Side-chain swaps in a minibinder against glycine cleavage system H protein

Target, glycine cleavage system H protein: MNFPADYKYHKEHTWAKIEGDVALVGITDYAQDRLGDVLFVELPEVGAKVTQGEKFGVVESGKVASDLYAPMSGEVIEVNEELADSPELVNQSPYEKGWMIKVKLSDPAEADNLMSNTDYEKMVEQ

Starting binder, 64 residues: SDFPSREEDLAHKERILRLLAEEIEKWLRLYRAGIEPERARRKARIRIRQYEELARAYREVARQ

Structure prediction before any mutation:
């Protein structure tokens, strides 16, 4: 499994790629592997507010529906509309093409509550 | 157990099968209308395969 070092990780298996006051958000390689083939993704609209540790959407596979938890707080400024037609991108490219929302951060210091890739890897390998 | 109960599993699969069927119907309508027909056909084929796979999994769980 792959856990890029330049991302931050939430205990509920979402990642944040933080660049300035904006973060890209998706689910980890571990999460997509546990879910199996992703069939549907339910995401908020641009303008929605998200809060660290709270639900922002749902991902659905043939095995299970799983809530998506925001790794950072802010306002959704972009949504990956390609996932409506191609939800399998979440499995195939969880850290690149499978991104879900882009958030204008309201509290960048919240990154201090997230895990490094090595801490996250240790958590999921237990 | 690591997974939902048999009843929860079946209910979930039924819901996903309904969503897949709705999307298949959408893509087939676009195909028949000639709106991006090669894309519509490809998307419909992918969703039909997913439907058939999930329907098989549903029947396997139901047999237990």
């Amino acid at each position: 499994m792959n856990f890029p070092a330049d991302y931050k990780y939430h205990k509920e298996h979402t990642w944040a790629k933080i660049e300035g006051d904006v973060a890209l958000v998706g689910i980890t390689d571990y999460a997509q592997d546990r879910l199996g083939d992703v069939l549907f993704v339910e995401l908020p609209e641009v303008g929605a507010k998200v809060t660290q540790g709270e639900k922002f959407g749902v991902v659905e596979s043939g095995k299970v529906a799983s809530d998506l938890y925001a790794p950072m707080s802010g306002e959704v400024i972009e949504v990956n509309e390609e996932l409506a037609d191609s939800p399998e991108l979440v499995n195939q490219s969880p850290y690149e093409k499978g991104w879900m929302i882009k958030v204008k951060l309201s509290d960048p210091a919240e990154a201090d509550n997230l895990m490094s890739n090595t801490d996250y890897e240790k958590m999921v390998e237990q | 157990s690591d997974f939902p109960s048999r009843e929860e599993d079946l209910a979930h699969k039924e819901r996903i099968l309904r969503l897949l069927a709705e999307e298949i119907e959408k893509w087939l309508r676009l195909y028949r209308a000639g709106i991006e027909p090669e894309r519509a056909r490809r998307k419909a084929r992918i969703r039909i395969r997913q439907y058939e796979e999930l329907a098989r999994a549903y029947r396997e769980v139901a047999r237990q």

The target site comprises strand residues Leu39, Phe40, Glu42, Glu60 and Ala65, a loop from Ser61 to Val64, Asp37, and the largely helical stretch from Ala84 to Glu88. The starting binder meets it with two helices. All structures and effects on binding here are computed predictions, at best reasonable guesses, and none has been measured. Every swap is in the binder, and each mutant is built on and compared with the best design so far.

The first mutant, with p.Leu20Ile, p.Glu23Arg and p.Arg39Glu, is expected to be a weaker binder. In helix 1, Ile20 still rests on target Phe40, and Arg23 now joins it. In helix 2, Glu39 gives up the salt bridge to target Asp85. The binder shifts, its Arg15 reaching target Glu42 while its His12 leaves target Val64 and its Lys43 leaves Asp85. Charge reversal near Asp85 may contribute, but is not tested alone.

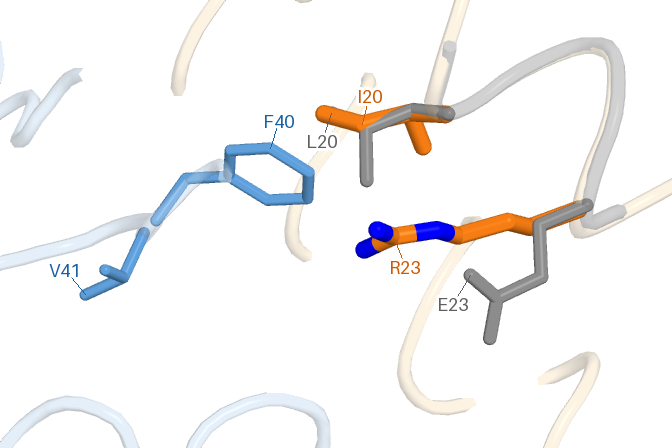
The p.Leu20Ile and p.Glu23Arg swaps by target Phe40 and Val41, with the old binder laid onto the new pose (old side chains gray, new orange, target blue). Only one of the repeated predictions is pictured each time, with dashes for its possible hydrogen bonds; only those that persist from model to model count as bonds in the text.

With p.Phe3Asn, p.Arg15Ala, p.Leu19Tyr and p.Leu20Ile, the modelled interaction gets much weaker, and no reliable binding arrangement emerges. Binder Phe3 had no stable contact, but Arg15 paired with target Glu60 and both leucines lay against target Phe40. Either the missing charge or the reshaped hydrophobic surface could be responsible.

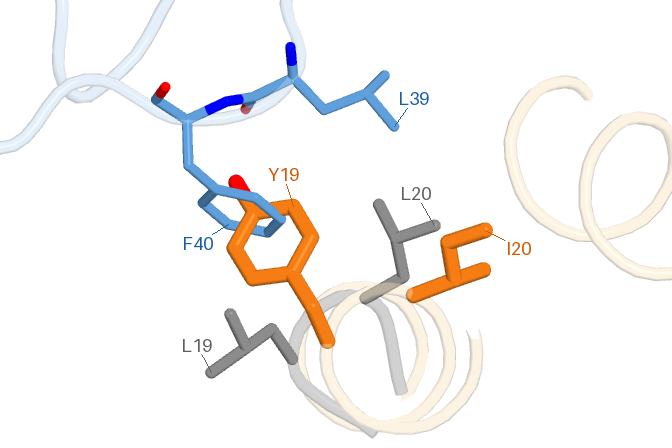
The p.Leu19Tyr and p.Leu20Ile swaps near target Leu39 and Phe40, overlaid on the earlier pose.

Combining p.His12Lys, p.Leu19Ala and p.Arg39Ala leaves the modelled interaction about as strong as before. Binder His12 hydrogen-bonded to the backbone of target Ser61 and touched Val64 and Ala65. In a different pose, Lys12 keeps Ala65 and forms a salt bridge with target Asp67, while the alanines lose target Phe40 and Asp85. Gains may offset losses, and the swaps are not kept.

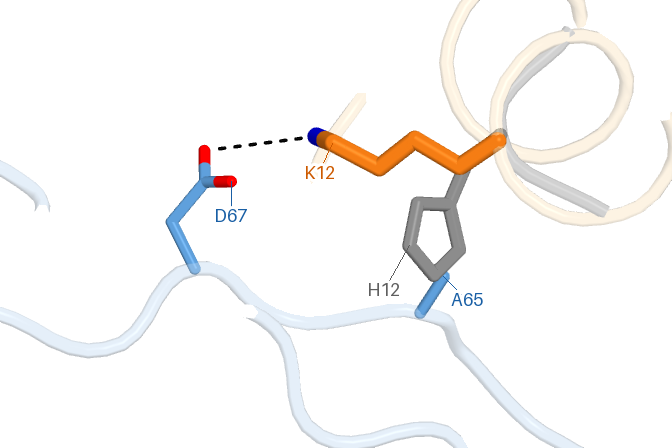
The p.His12Lys swap beside target Ala65 and Asp67, with the old binder laid onto the new pose.

The p.His12Phe mutant is expected to be a much weaker binder and cannot be placed with confidence. Phenylalanine retains a ring but cannot hydrogen-bond to the backbone of target Ser61, which suggests that this loop needs a polar partner.

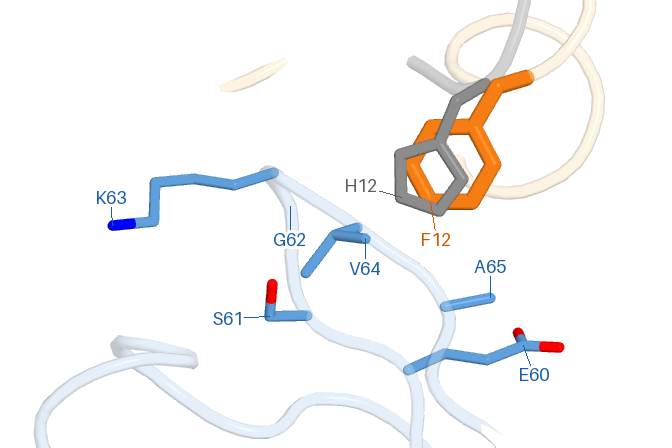
The p.His12Phe swap beside target residues Glu60 to Ala65.

When p.Phe3Asn, p.His12Ile, p.Leu20Gln and p.Trp27Tyr are made together, the modelled interaction gets far weaker, leaving the pose uncertain. Binder position 12 again loses its hydrogen-bonding group, a polar glutamine replaces the leucine on target Phe40, and the ring that lay on target Asp85 shrinks. Their shares cannot be separated.

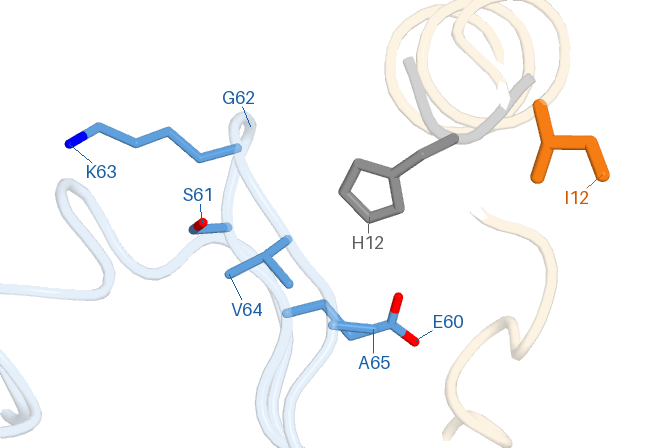
The p.His12Ile swap near target Glu60 to Ala65, overlaid on the earlier pose.

On its own, p.Arg15Met is expected to give a much weaker binder, with no dependable pose. Methionine is long and flexible but uncharged, so this helix 1 position probably needs its salt bridge to target Glu60.

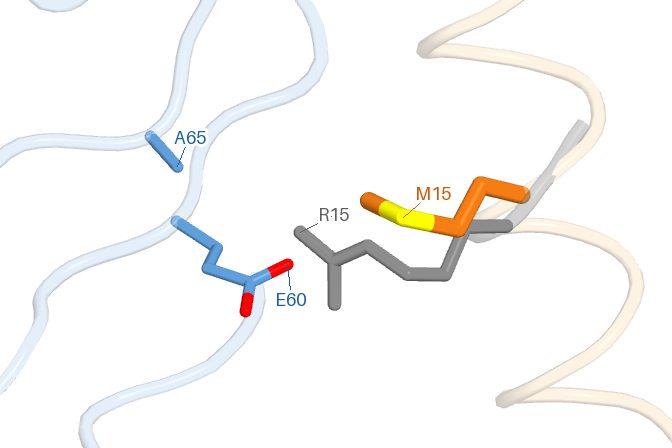
The p.Arg15Met swap with target Glu60 and Ala65.

With p.Ser1Gln, p.Ile16Leu and p.Ile46Asp, the modelled interaction gets stronger. Binder Gln1 only grazes target Val64 and Ser66, and position 46 has no lasting contact before or after. Leu16 sits on target Phe40 and Glu60 as isoleucine did, and binder Glu23 settles against Phe40. Leucine suits a helix better and may fit more comfortably, but the contacts single out no cause. All three swaps are carried forward.

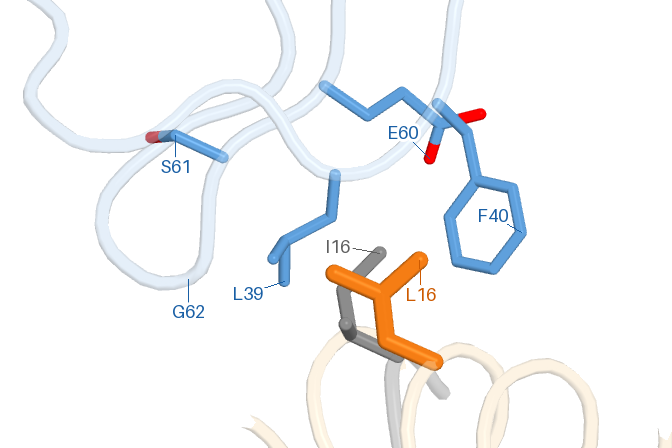
The p.Ile16Leu swap among target Leu39, Phe40, Glu60, Ser61 and Gly62.

Adding p.His12Arg yields what is expected to be a stronger binder. Arg12 keeps the contacts with target Ser61 and Val64, adds hydrogen bonds to the backbone of Gly62 and Lys63, and forms a salt bridge with Glu60. Binder Lys13 loses its bond to Gly62. Arginine's long, charged side chain can apparently serve the acid and the loop's carbonyl oxygens at once. This becomes the best design so far.

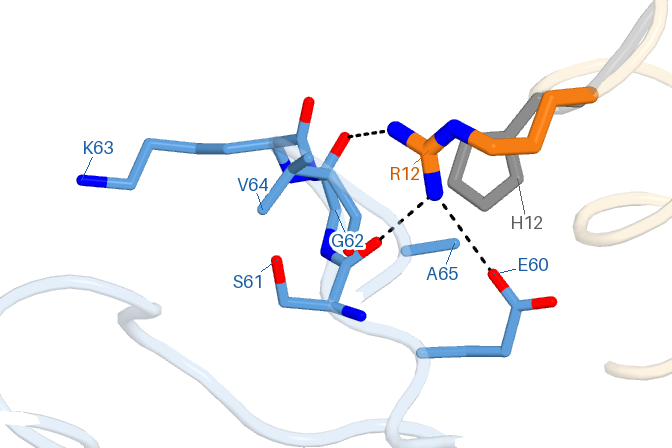
The p.His12Arg swap beside target residues Glu60 to Ala65.

After p.Gln1Leu, the modelled interaction gets much weaker. The binder's first residue, previously without a stable contact, now hydrogen-bonds through its backbone to target Glu12 and nestles against target Ala31, Leu35 and Ser66. The binder as a whole sits differently, so the hydrophobic terminus may draw it into a poorer arrangement.

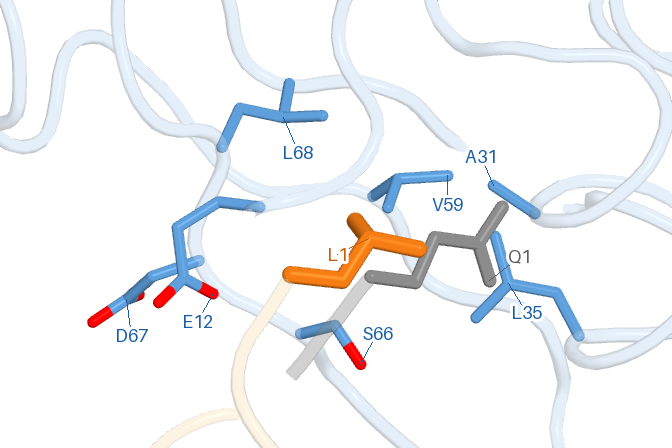
The p.Gln1Leu swap near target Glu12, Ala31, Leu35 and Ser66, with the old binder laid onto the new pose.

The p.Glu22Ala mutant is expected to bind about as well as the best design so far. Neither side chain at this helix 1 position engages the target, and the swap is not kept.

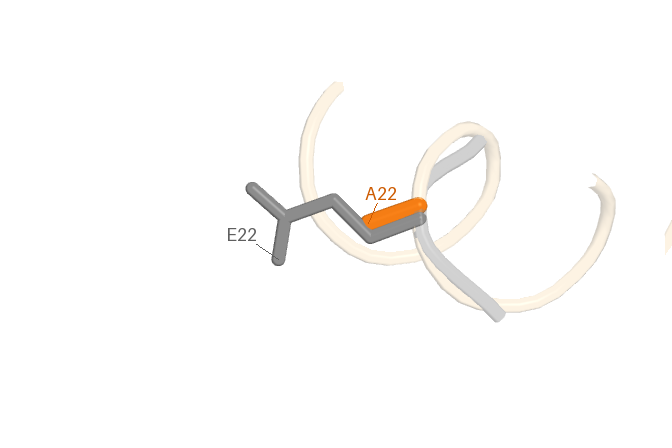
The p.Glu22Ala swap, with no target residue close enough to draw.

With p.Arg12Glu, the modelled interaction gets far weaker and the binder has no reliable placement. Glutamate probably repels target Glu60, and it cannot donate the hydrogen bonds that arginine gave the Ser61 to Lys63 backbone.

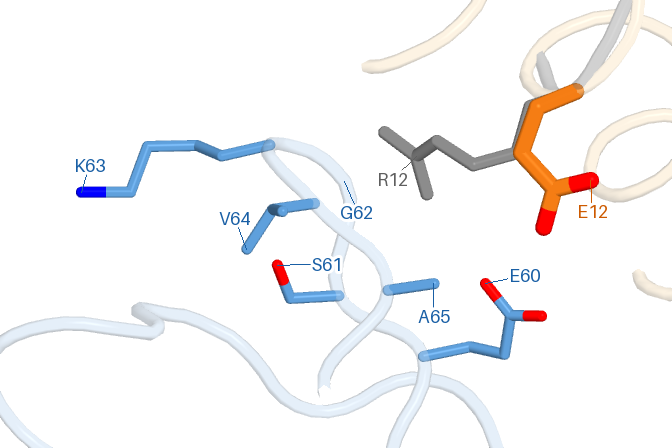
The p.Arg12Glu swap near target Glu60 to Ala65, overlaid on the earlier pose.

A mutant carrying p.Arg15Trp, p.Gln50Asn and p.Leu54Val is expected to be a much weaker binder, again without a trustworthy pose. The helix 2 swaps shorten side chains that touched target Leu39 and Gly62. Losing the salt bridge from binder Arg15 to target Glu60 could suffice, given the methionine result.

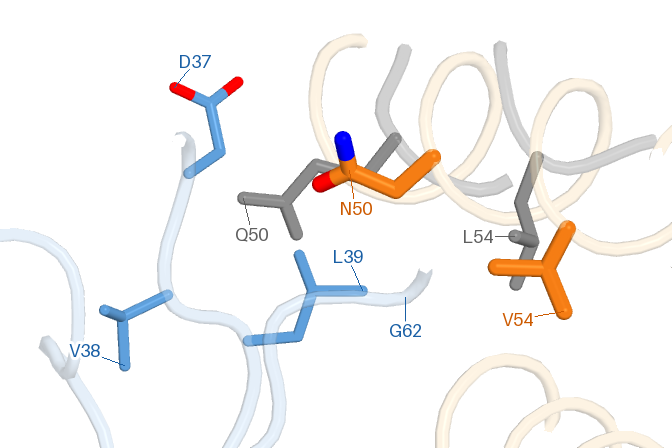
The p.Gln50Asn and p.Leu54Val swaps near target Asp37, Val38, Leu39 and Gly62.

With p.Leu19Lys, p.Glu23Lys, p.Trp27His and p.Leu54Val, the modelled interaction gets stronger, and all four are carried forward. Both lysines preserve contact with target Phe40. Lys19 adds salt bridges to target Glu42 and Glu60, while Lys23 pairs with Asp85 and hydrogen-bonds to the Ala84 backbone. His27 stays on Asp85, and Val54 leaves Gly62 to brush Leu39. Binder Arg47 gains target Pro87, though binder Arg49 loses a salt bridge to target Asp37. The lysines are plausible contributors, since their hydrocarbon stems cover the ring while their tips reach the surrounding acids, but no swap is isolated.

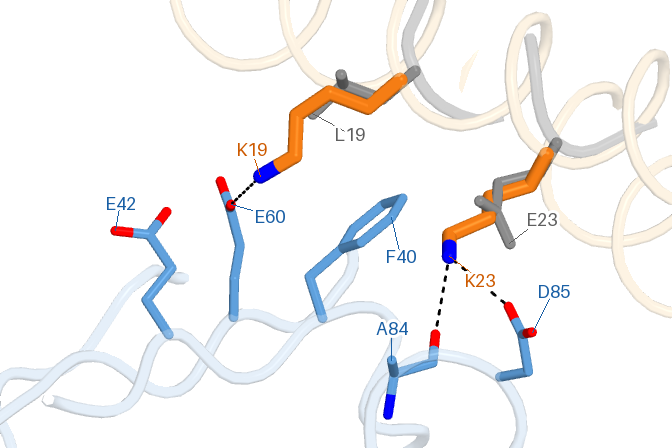
The p.Glu23Lys and p.Leu19Lys swaps with target Phe40, Glu42, Glu60, Ala84 and Asp85.

The combination of p.Lys19Phe, p.Arg39Ile, p.Arg47His and p.Gln50Asn is expected to be a far weaker binder, and its position is unresolved. Phe19 cannot pair with target Glu42 or Glu60. Binder Arg47, which bonded to the backbone of target Leu39 and lay on Pro87, is shortened, as is Gln50 beside Leu39. Binder Arg39 only skimmed target Asp85 and Ser86, so the other losses seem likelier causes.

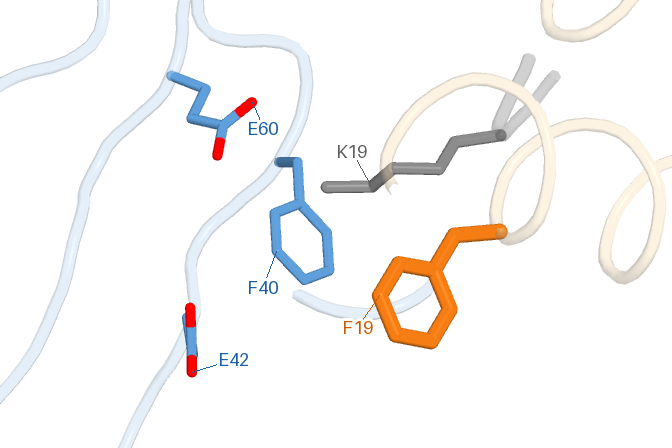
The p.Lys19Phe swap with target Phe40, Glu42 and Glu60.

The modelled interaction is essentially unchanged by p.Ala11Arg, which is not kept. This helix 1 position makes no persistent contact with either side chain, suggesting that added positive charge does little without a partner.

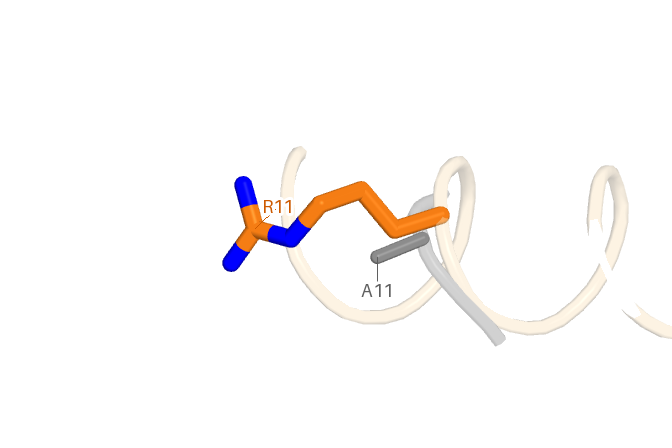
The p.Ala11Arg swap, with no target residue near enough to show.

With p.Arg12Ala, p.Leu16Asn and p.Lys43Asn, the modelled interaction gets much weaker. Ala12 loses hold of target Glu60 and the adjoining loop. Asn16 makes only glancing contact where leucine sat against target Leu39, Phe40 and Glu60. Asn43 gives up a hydrogen bond to target Ser86 and a salt bridge to Glu88, and just brushes Asp85. All three losses may contribute.

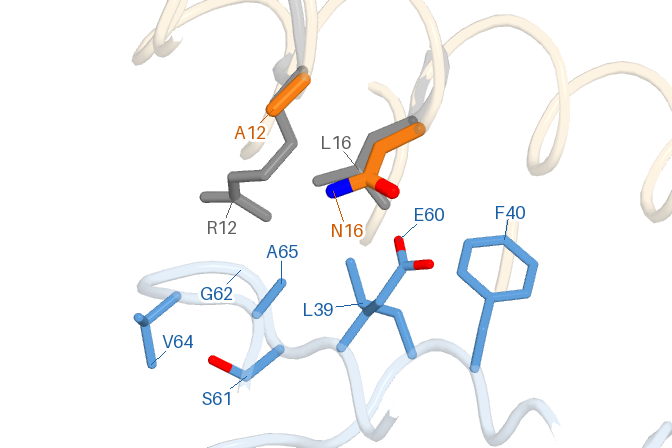
The p.Leu16Asn and p.Arg12Ala swaps near target Leu39, Phe40, Glu60 and Val64.

The best design overall carries p.Ser1Gln, p.His12Arg, p.Ile16Leu, p.Leu19Lys, p.Glu23Lys, p.Trp27His, p.Ile46Asp and p.Leu54Val. Its interface is confidently modelled, and it is expected to be a much stronger binder than the starting design.

Final binder: QDFPSREEDLARKERLLRKLAEKIEKHLRLYRAGIEPERARRKARDRIRQYEEVARAYREVARQ

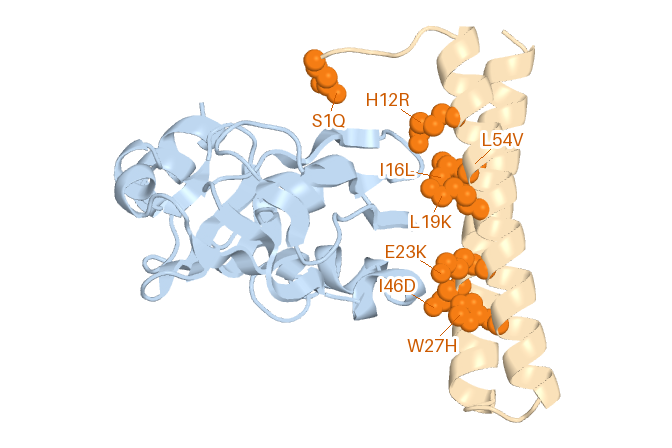
The final complex, with the target pale blue, the binder pale orange and side chains that differ from the start as orange spheres.

The predictions favor a binder that covers target Phe40 and meets the surrounding acids with long, positively charged side chains. The clearest evidence is for arginine at binder position 12, engaging target Glu60 and the Ser61 to Lys63 backbone, and at position 15, also pairing with Glu60. With support only from combined swaps, they favor leucines at 16 and 20 against Phe40, and lysines at 19 and 23 that cross the ring toward target Glu42, Glu60 and Asp85. In the final model, binder Lys26 and His27 also meet Asp85, binder Lys43 holds target Ser86 and Glu88, and binder Arg47 and Gln50 engage target Leu39.

The predictions disfavor hydrophobic or acidic residues at binder position 12, uncharged residues at 15 and leucine at 1. Aromatic residues at 19, polar residues at 16 or 20 and asparagine at 50 appear only in multiple mutants predicted to be much weaker, so they warrant caution. The swaps at 11 and 22, which do not engage the target, make little predicted difference.